Designing a minibinder against a BON domain protein

A lone phenylalanine, the target's only aromatic residue, sits near one end of a largely helical site rich in alanine. The target is a BON domain-containing protein from Betaproteobacteria, possibly just one domain of it, and the binder is an 88-residue minibinder with two helices.

Target sequence: MENRIDGVGESLDARIDAAGDKLDQAQAGMSQAMDDTAITAKVKARFAESPAVSALAVGVETTNGVVTLTGTVENESARMAAESIARSVSEVQDVQNGIVVES

Starting binder: DEEQERRIELLESAEDELDNYIAQKQAYLEFLEALLVVAKARWKANPNDDNFNRFIKVKKHFRAAKKQYRRIKRLRRRIRRLRRRIRR

Predicted structure:
């Protein structure tokens, strides 16, 4: 008597299967995006804890585990300290140090 | 002073980024939870290998996403505590 099964059942199966394939791809992309967001936040937190770099106007961005540092500092020692702190975050794959020294 | 204010701004920036991500992950978890309910009901109504495998696949993704969500919330909480400590 009820004819709800044919159209609804097939639609649900197709949605679950399509979601399953997209979930595998989304999981990989979301894992990387979450890692990048967490890496940026951890680097910023470590900068805030470090007297050597905490006063510096240094920008931090992370893409695919690669941290890019930007900004201007007064000496090479400060530039290298910022890079060293960024590399101390265990999930960091590499650091691209775009900080400019301007004394 | 200016140095402490820069420290606080840096931590607030980190918290804002995490808040945005937490909101996105919360929405993803709600989607996965709804999908898990559907997949489980489908398997119970027709217990075959295909329906079981679909249910397990969604369950695996839900568990992984929930673990990631918990880790991000812990990080957010640590950063907030640090910001409060620096202000004092």
């Amino acid at each position: 008597m009820e004819n709800r099964i044919d159209g609804v059942g097939e639609s649900l199966d197709a949605r679950i299967d399509a979601a399953g394939d997209k979930l595998d791809q989304a999981q990989a992309g979301m894992s990387q995006a979450m890692d990048d967001t967490a890496i940026t936040a951890k680097v910023k937190a470590r900068f805030a804890e470090s007297p050597a770099v905490s006063a510096l106007a240094v920008g931090v961005e992370t893409t695919n585990g690669v941290v890019t540092l930007t900004g201007t500092v007064e000496n090479e020692s400060a530039r290298m300290a910022a890079e060293s702190i960024a590399r101390s975050v265990s999930e960091v794959q590499d650091v691209q140090n775009g900080i400019v020294v301007e004394s | 002073d200016e140095e402490q204010e820069r420290r606080i701004e840096l931590l607030e920036s980190a918290e804002d980024e995490l808040d945005n991500y937490i909101a996105q992950k919360q929405a993803y978890l709600e989607f996965l939870e709804a999908l898990l309910v559907v997949a489980k009901a489908r398997w119970k109504a027709n217990p075959n290998d295909d329906n079981f495998n679909r249910f397990i696949k969604v369950k695996k993704h839900f568990r992984a996403a929930k673990k990631q969500y918990r880790r991000i919330k812990r990080l957010r909480r640590r950063i907030r505590r640090l910001r409060r400590r620096i202000r004092r």

All structures and effects here come from computation, and none from experiment. Each variant carries mutations in the binder and is compared with the template, the best design so far, which at first is the starting binder.

1. Problem: Does L18F+I72A strengthen or weaken the complex with the target? Solution: It is predicted to weaken it. On the binder's first helix, Leu18 rests against target Ala41, and Phe18 spreads onto Thr37 and Ala38 as well. On the second helix, Ala72 still meets target Met34, as isoleucine did, but binder Gln68 loses Met34 and Leu75 loses target Ala38. The ring may crowd its neighbours, or alanine may cover the methionine too thinly.

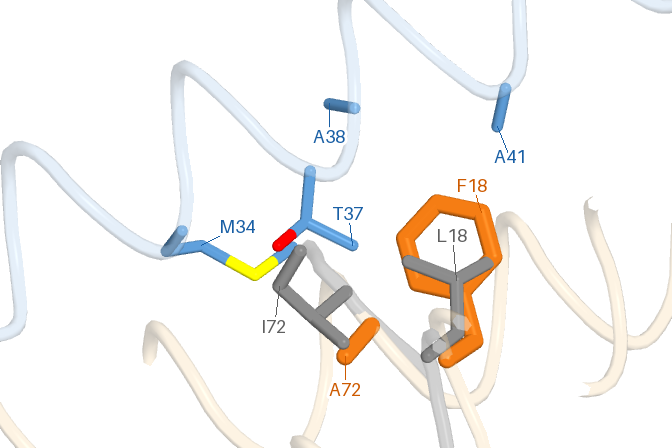
L18F+I72A near target Met34, Thr37, Ala38 and Ala41, with old side chains gray, new ones orange and target residues blue. In every panel, a dashed line is a polar contact in that particular model; the description keeps to bonds found in a majority of the models.

2. Problem: Does the binder bind the target better with L18H+Y28H? Solution: No, much worse by prediction. In the template, Leu18 covers target Ala41, while Tyr28, further along the first helix, lies against target Leu23 and Met30. The variant cannot be placed reliably on the target. Histidine is probably too polar for one or both of these greasy patches.

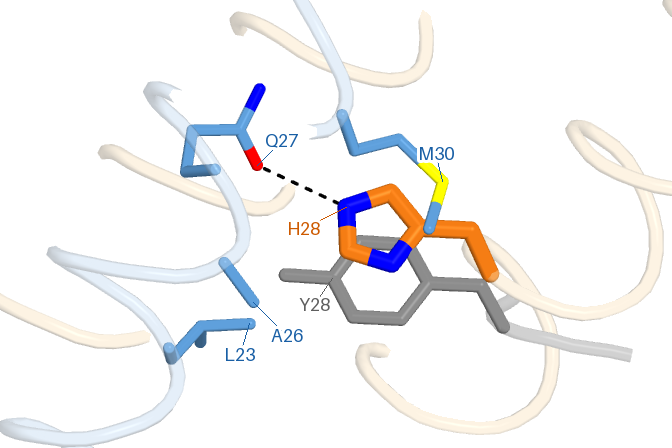
Y28H beside target Leu23, Ala26, Gln27 and Met30.

3. Problem: Could R54N weaken the interaction with the target? Solution: Unlikely; it is expected to stay similar. Arg54, on the binder's second helix, leans on target Ile16 and forms a salt bridge with Asp17. Asparagine keeps the Ile16 contact and gives up the bridge, which suggests that this charge pair adds little. The template keeps its arginine.

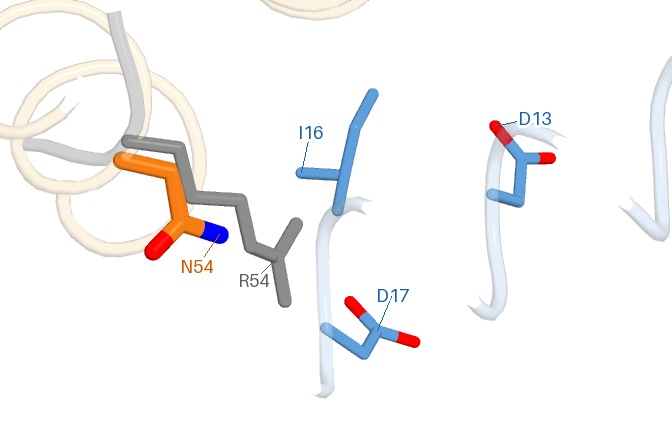
R54N beside target Asp13, Ile16 and Asp17.

4. Problem: Does E17W disrupt the binder's association with the target? Solution: Yes, the modelled association is severely disrupted. Glu17, on the binder's first helix, makes a salt bridge with target Lys44, and with tryptophan there no dependable arrangement of the complex emerges. This mutation stands alone, so the position clearly matters, although the cause could be the lost charge, the added bulk or both.

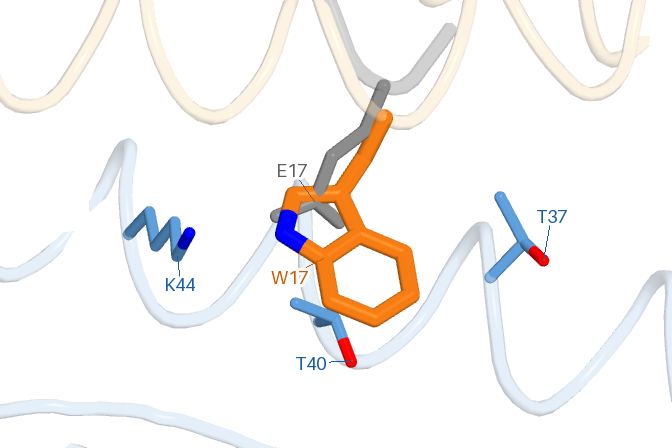
E17W beside target Thr37, Thr40 and Lys44.

5. Problem: Does the L10Q variant bind the target less or more avidly than the template? Solution: Less avidly, the prediction says. Binder Leu10, on the first helix, nestles against target Lys44, Phe47 and Ala48. Glutamine trades that packing for a hydrogen bond to the backbone of target Val58. The aromatic ring, the alanine methyl and the lysine's carbon chain offer a nonpolar surface, and the new bond apparently cannot pay for leaving it.

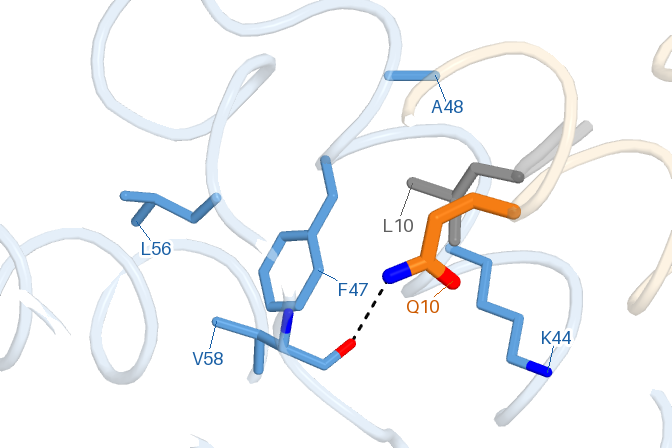
L10Q among target Lys44, Phe47, Ala48, Leu56 and Val58.

6. Problem: Does L10K+A14M strengthen or weaken the complex? Solution: It is computed to weaken it greatly. Binder Ala14 sits a turn beyond Leu10, close against target Ala41 and Lys44. The variant's position on the target is uncertain, so the explanation rests on the template. Lys10 would bring positive charge next to target Lys44, and Met14 would need room where a methyl group now fits; either could be responsible.

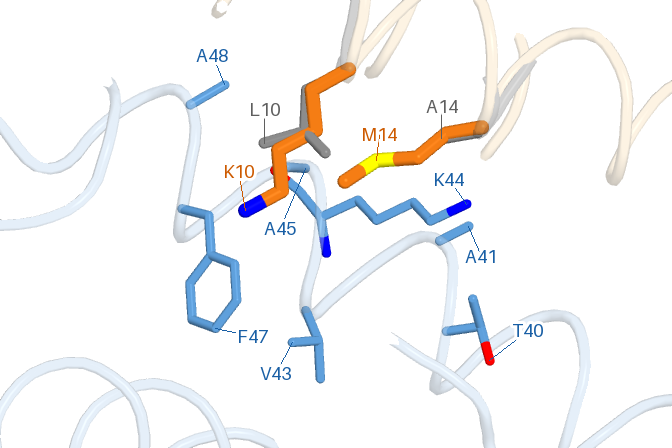
L10K+A14M laid onto the template's pose, near target Ala41, Lys44, Phe47 and Ala48.

7. Problem: Does the binder bind better with A14F+Y21W? Solution: No, it is predicted to bind far worse. Binder Tyr21, midway along the first helix, lies over target Ala33, Met34 and Thr37 and hydrogen bonds to the backbone of Met30 and Met34. Tryptophan lacks its hydroxyl, and Phe14 brings a ring into the tight spot by target Ala41. No trustworthy complex results, perhaps because the added bulk holds the helices apart.

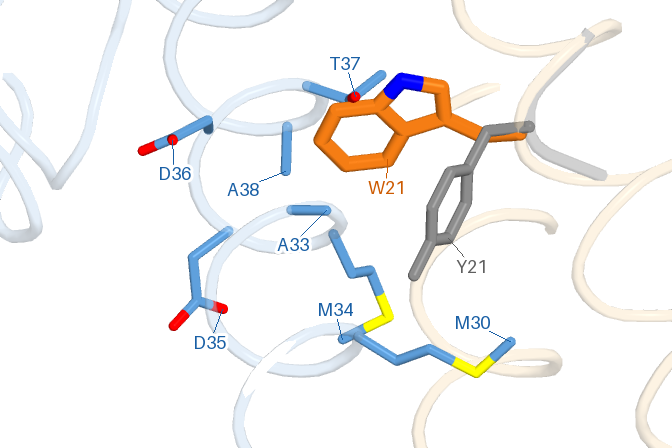
Y21W laid onto the template's pose, near target Met30, Ala33, Met34 and Thr37.

8. Problem: Could L18N+I79Y weaken the interaction? Solution: Yes, it likely weakens it a great deal in the model. Binder Leu18 and Ile79 approach target Ala41 from different helices, and Ile79 also reaches Ala45. With asparagine and tyrosine, the binder finds no convincing placement. These alanines have no side-chain partner to offer an amide or hydroxyl, which may explain the loss, though the two mutations cannot be judged separately.

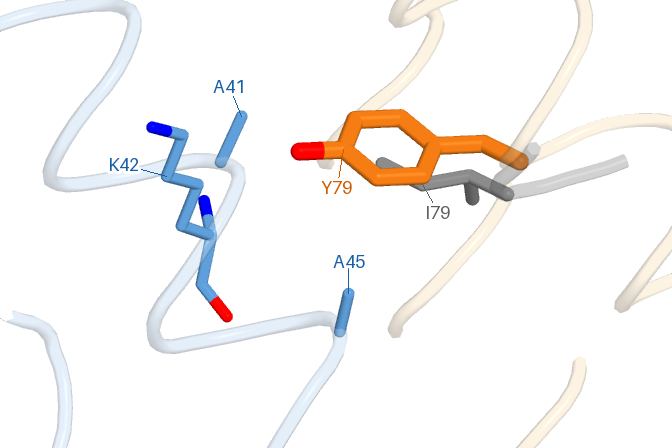
I79Y beside target Ala41, Lys42 and Ala45.

9. Problem: Does L10I+A64I disrupt the association? Solution: No, association is predicted to be promoted. Binder Ile10 keeps leucine's contacts with target Lys44, Phe47 and Ala48. On the second helix, Ala64 only grazes target Gln27, whereas Ile64 settles against it, and binder Gln68 gains a hydrogen bond to the same glutamine. Filling that gap while keeping position 10 nonpolar plausibly helps, but neither mutation is tested alone. Both enter the template.

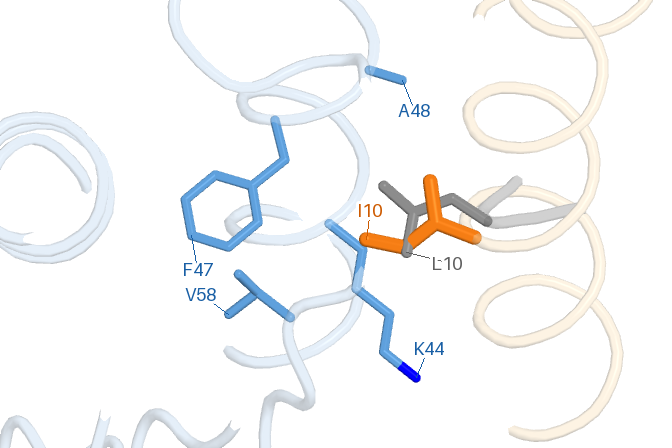
L10I among target Lys44, Phe47, Ala48 and Val58.

10. Problem: Does the A14Q+L75V variant bind less or more avidly than the new template? Solution: Far less avidly, by computation. Binder Ala14 fits against target Ala41 and Lys44, and Leu75, on the second helix, against Ala38 and Lys42. The variant's binding mode is unresolved. Glutamine may be too long for the first spot, or valine too short for the second. Every enlargement of Ala14 so far has fared badly, though always alongside another mutation.

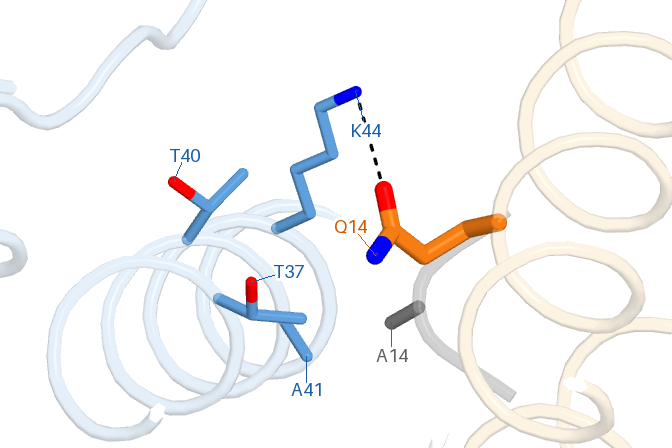
A14Q beside target Thr37, Thr40, Ala41 and Lys44.

11. Problem: Does I10E strengthen or weaken the complex? Solution: The model says it weakens it. A glutamate near target Lys44 might seem attractive, yet Glu10 only brushes Lys44 and Val58 and abandons isoleucine's packing on Phe47 and Ala48. Binder Ser13 and Ala14 also lose their hold on Lys44. As with glutamine, a polar group seems a poor substitute for hydrocarbon here.

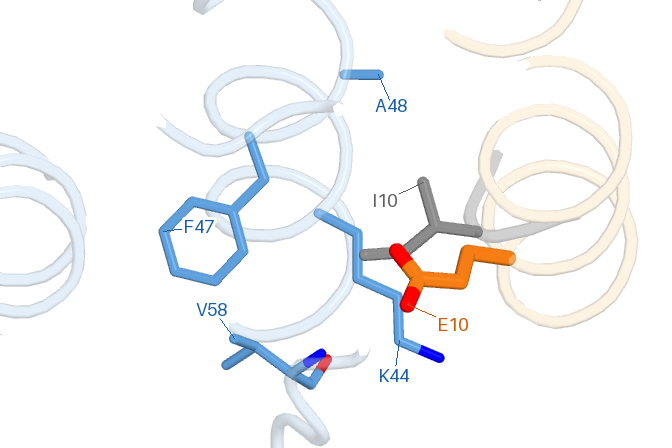
I10E among target Lys44, Phe47, Ala48 and Val58.

12. Problem: Does the binder bind better with L75W? Solution: No, predicted binding is much worse. Binder Leu75 spans target Ala38 and Lys42, while tryptophan keeps only Lys42, and binder Lys25 comes away from target Met30. The indole is probably too large to sit against the alanine. With the earlier valine variant, this hints that leucine's size and shape suit the spot.

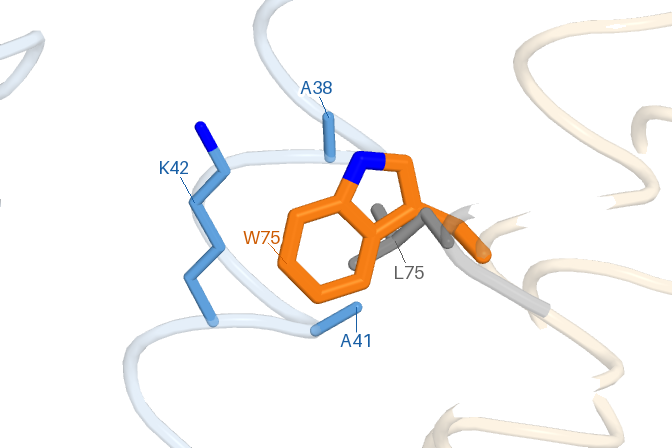
L75W beside target Ala38, Ala41 and Lys42.

13. Problem: Could E3I weaken the interaction? Solution: Unlikely; the computed interaction stays similar. Glu3, near the binder's N-terminus, hydrogen bonds to Ser54 and touches Ala55 in a target loop. Isoleucine hardly reaches either. Contacts at this edge of the interface appear dispensable, and the template keeps Glu3.

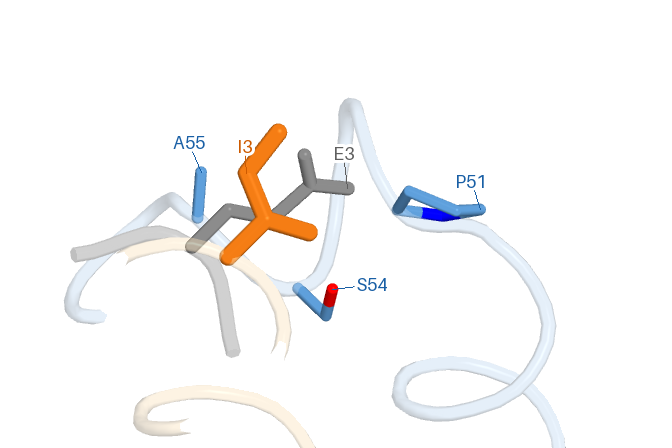
E3I beside target Pro51, Ser54 and Ala55.

14. Problem: Does A14G+I64M disrupt the association? Solution: Yes, the predicted association is impaired. Binder Met64 rests on target Gln27 as isoleucine did, but Gly14 all but loses alanine's contact with target Ala41 and Lys44. Glycine removes the methyl group and also tends to loosen a helix, making it the likelier cause, although a cost from methionine cannot be excluded.

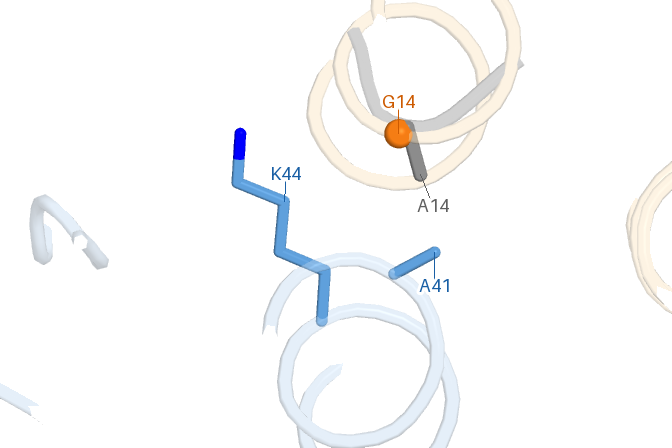
A14G beside target Ala41 and Lys44.

15. Problem: Does the L11F+L82I variant bind less or more avidly than the template? Solution: It is expected to bind much less avidly. Binder Leu11, on the first helix, covers target Ala45 and Ala48, and Leu82, on the second, meets Ala45 and Glu49. The variant yields no reliable complex. Both replacements remain hydrophobic, so shape is the probable issue: a broad ring or a branch close to the backbone may not fit around Ala45.

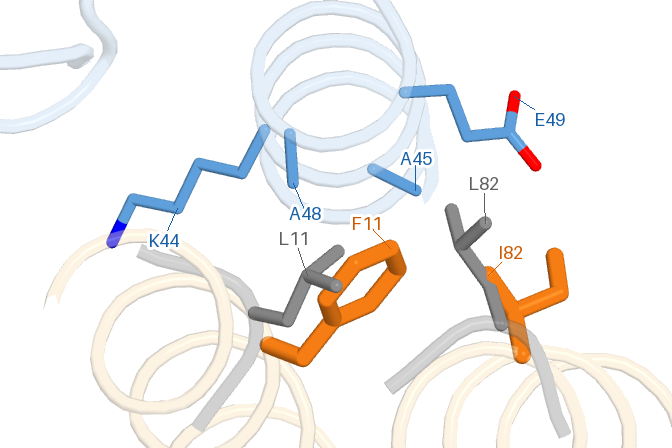
L11F+L82I near target Lys44, Ala45, Ala48 and Glu49.

16. Problem: Does Y21Q strengthen or weaken the complex? Solution: It strengthens the modelled complex. In this template, binder Tyr21 lies on target Ala33 and Thr37, and glutamine keeps both contacts. The differences appear elsewhere: binder Leu18 reaches target Thr37, and binder Tyr28 and His61 gain contacts with target Gln27, while binder Gln68 lets go of Gln27 and Met34. A slimmer side chain may allow the helices to settle better. Y21Q joins the template.

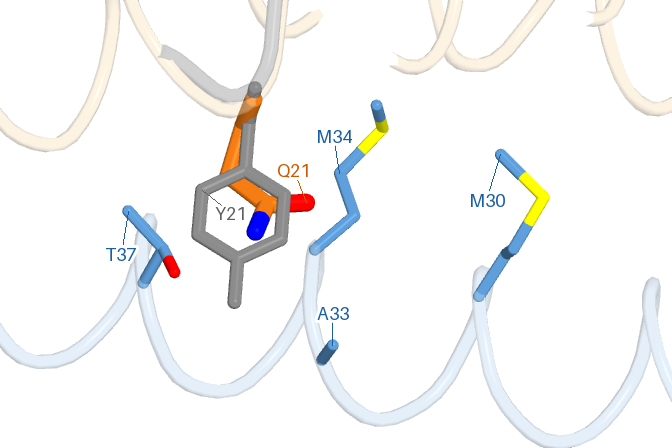
Y21Q beside target Met30, Ala33, Met34 and Thr37.

17. Problem: Does the binder bind better with Q21I+R42I? Solution: No, worse according to the prediction. Binder Ile21 adds target Met34 to its contacts with Ala33 and Thr37. Late in the first helix, Ile42 exchanges arginine's salt bridge with target Asp13 for packing on Leu12 and Ile16. The added nonpolar contact brings no net benefit, perhaps because the charge pair matters or because branched isoleucine sits less well at position 21.

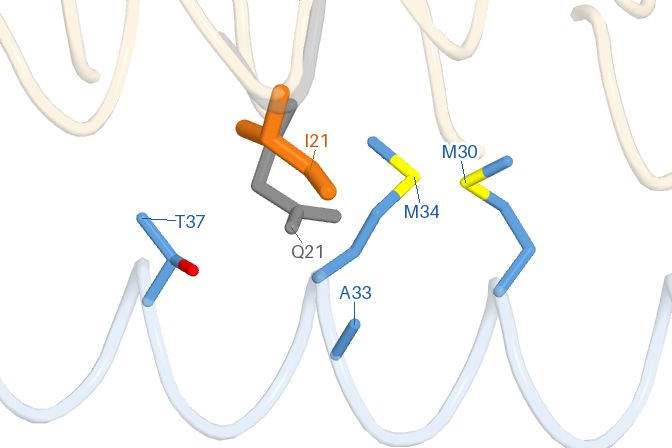
Q21I beside target Met30, Ala33, Met34 and Thr37.

18. Problem: Could V38I+Q68N weaken the interaction? Solution: Yes, the calculation suggests that it does. Binder Val38, on the first helix, touches target Leu12, but isoleucine makes no lasting contact. On the second helix, Asn68 keeps glutamine's hydrogen bond to target Ser31 and shifts its packing from Ser31 to Met34. Binder Tyr28 loses target Gln27, while new polar contacts form elsewhere. These mixed changes do not clearly explain the result.

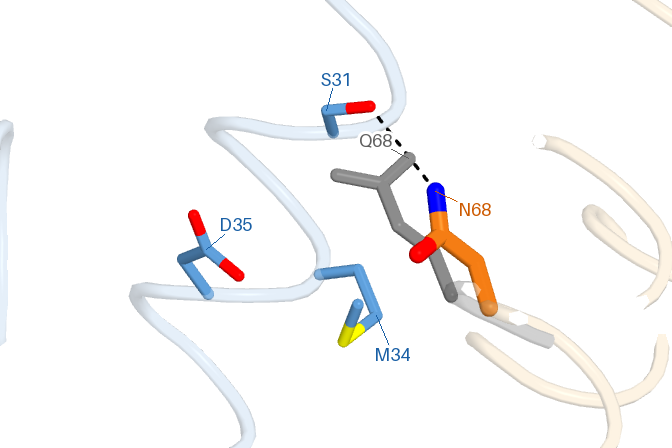
Q68N beside target Ser31, Met34 and Asp35.

The best design overall is variant 16, carrying L10I+Y21Q+A64I. It is predicted to bind far better than the starting binder, with a confidently modelled interface.

Final binder: DEEQERRIEILESAEDELDNQIAQKQAYLEFLEALLVVAKARWKANPNDDNFNRFIKVKKHFRIAKKQYRRIKRLRRRIRRLRRRIRR

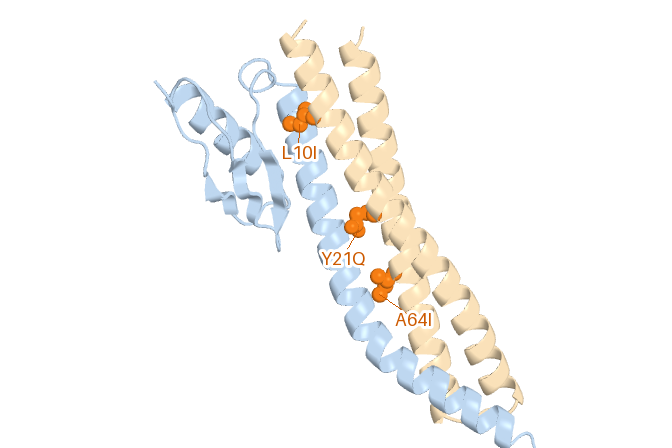
The whole final complex, with the target pale blue, the binder pale orange and side chains that differ from the start as orange spheres.

What does this target want from a binder? The predictions favor closely fitted aliphatic side chains along the target helix from Thr37 to Ala48. That means isoleucine or leucine at binder position 10, against target Phe47, and leucine at 75, against target Ala38 and Lys42. Paired mutations suggest, less firmly, keeping alanine at 14 and leucine at 11, 18 and 82.

Among polar residues, the predictions favor binder Glu17 opposite target Lys44, and glutamine over tyrosine at 21. Binder Tyr28, His61 and Ile64 lie around target Gln27, though their separate contributions are untested. The polar contacts of binder Glu3 and Arg54 appear to matter little. The changes to avoid are polar or charged groups at position 10, tryptophan at 17 or 75, and probably any added bulk against the target's alanine-rich face.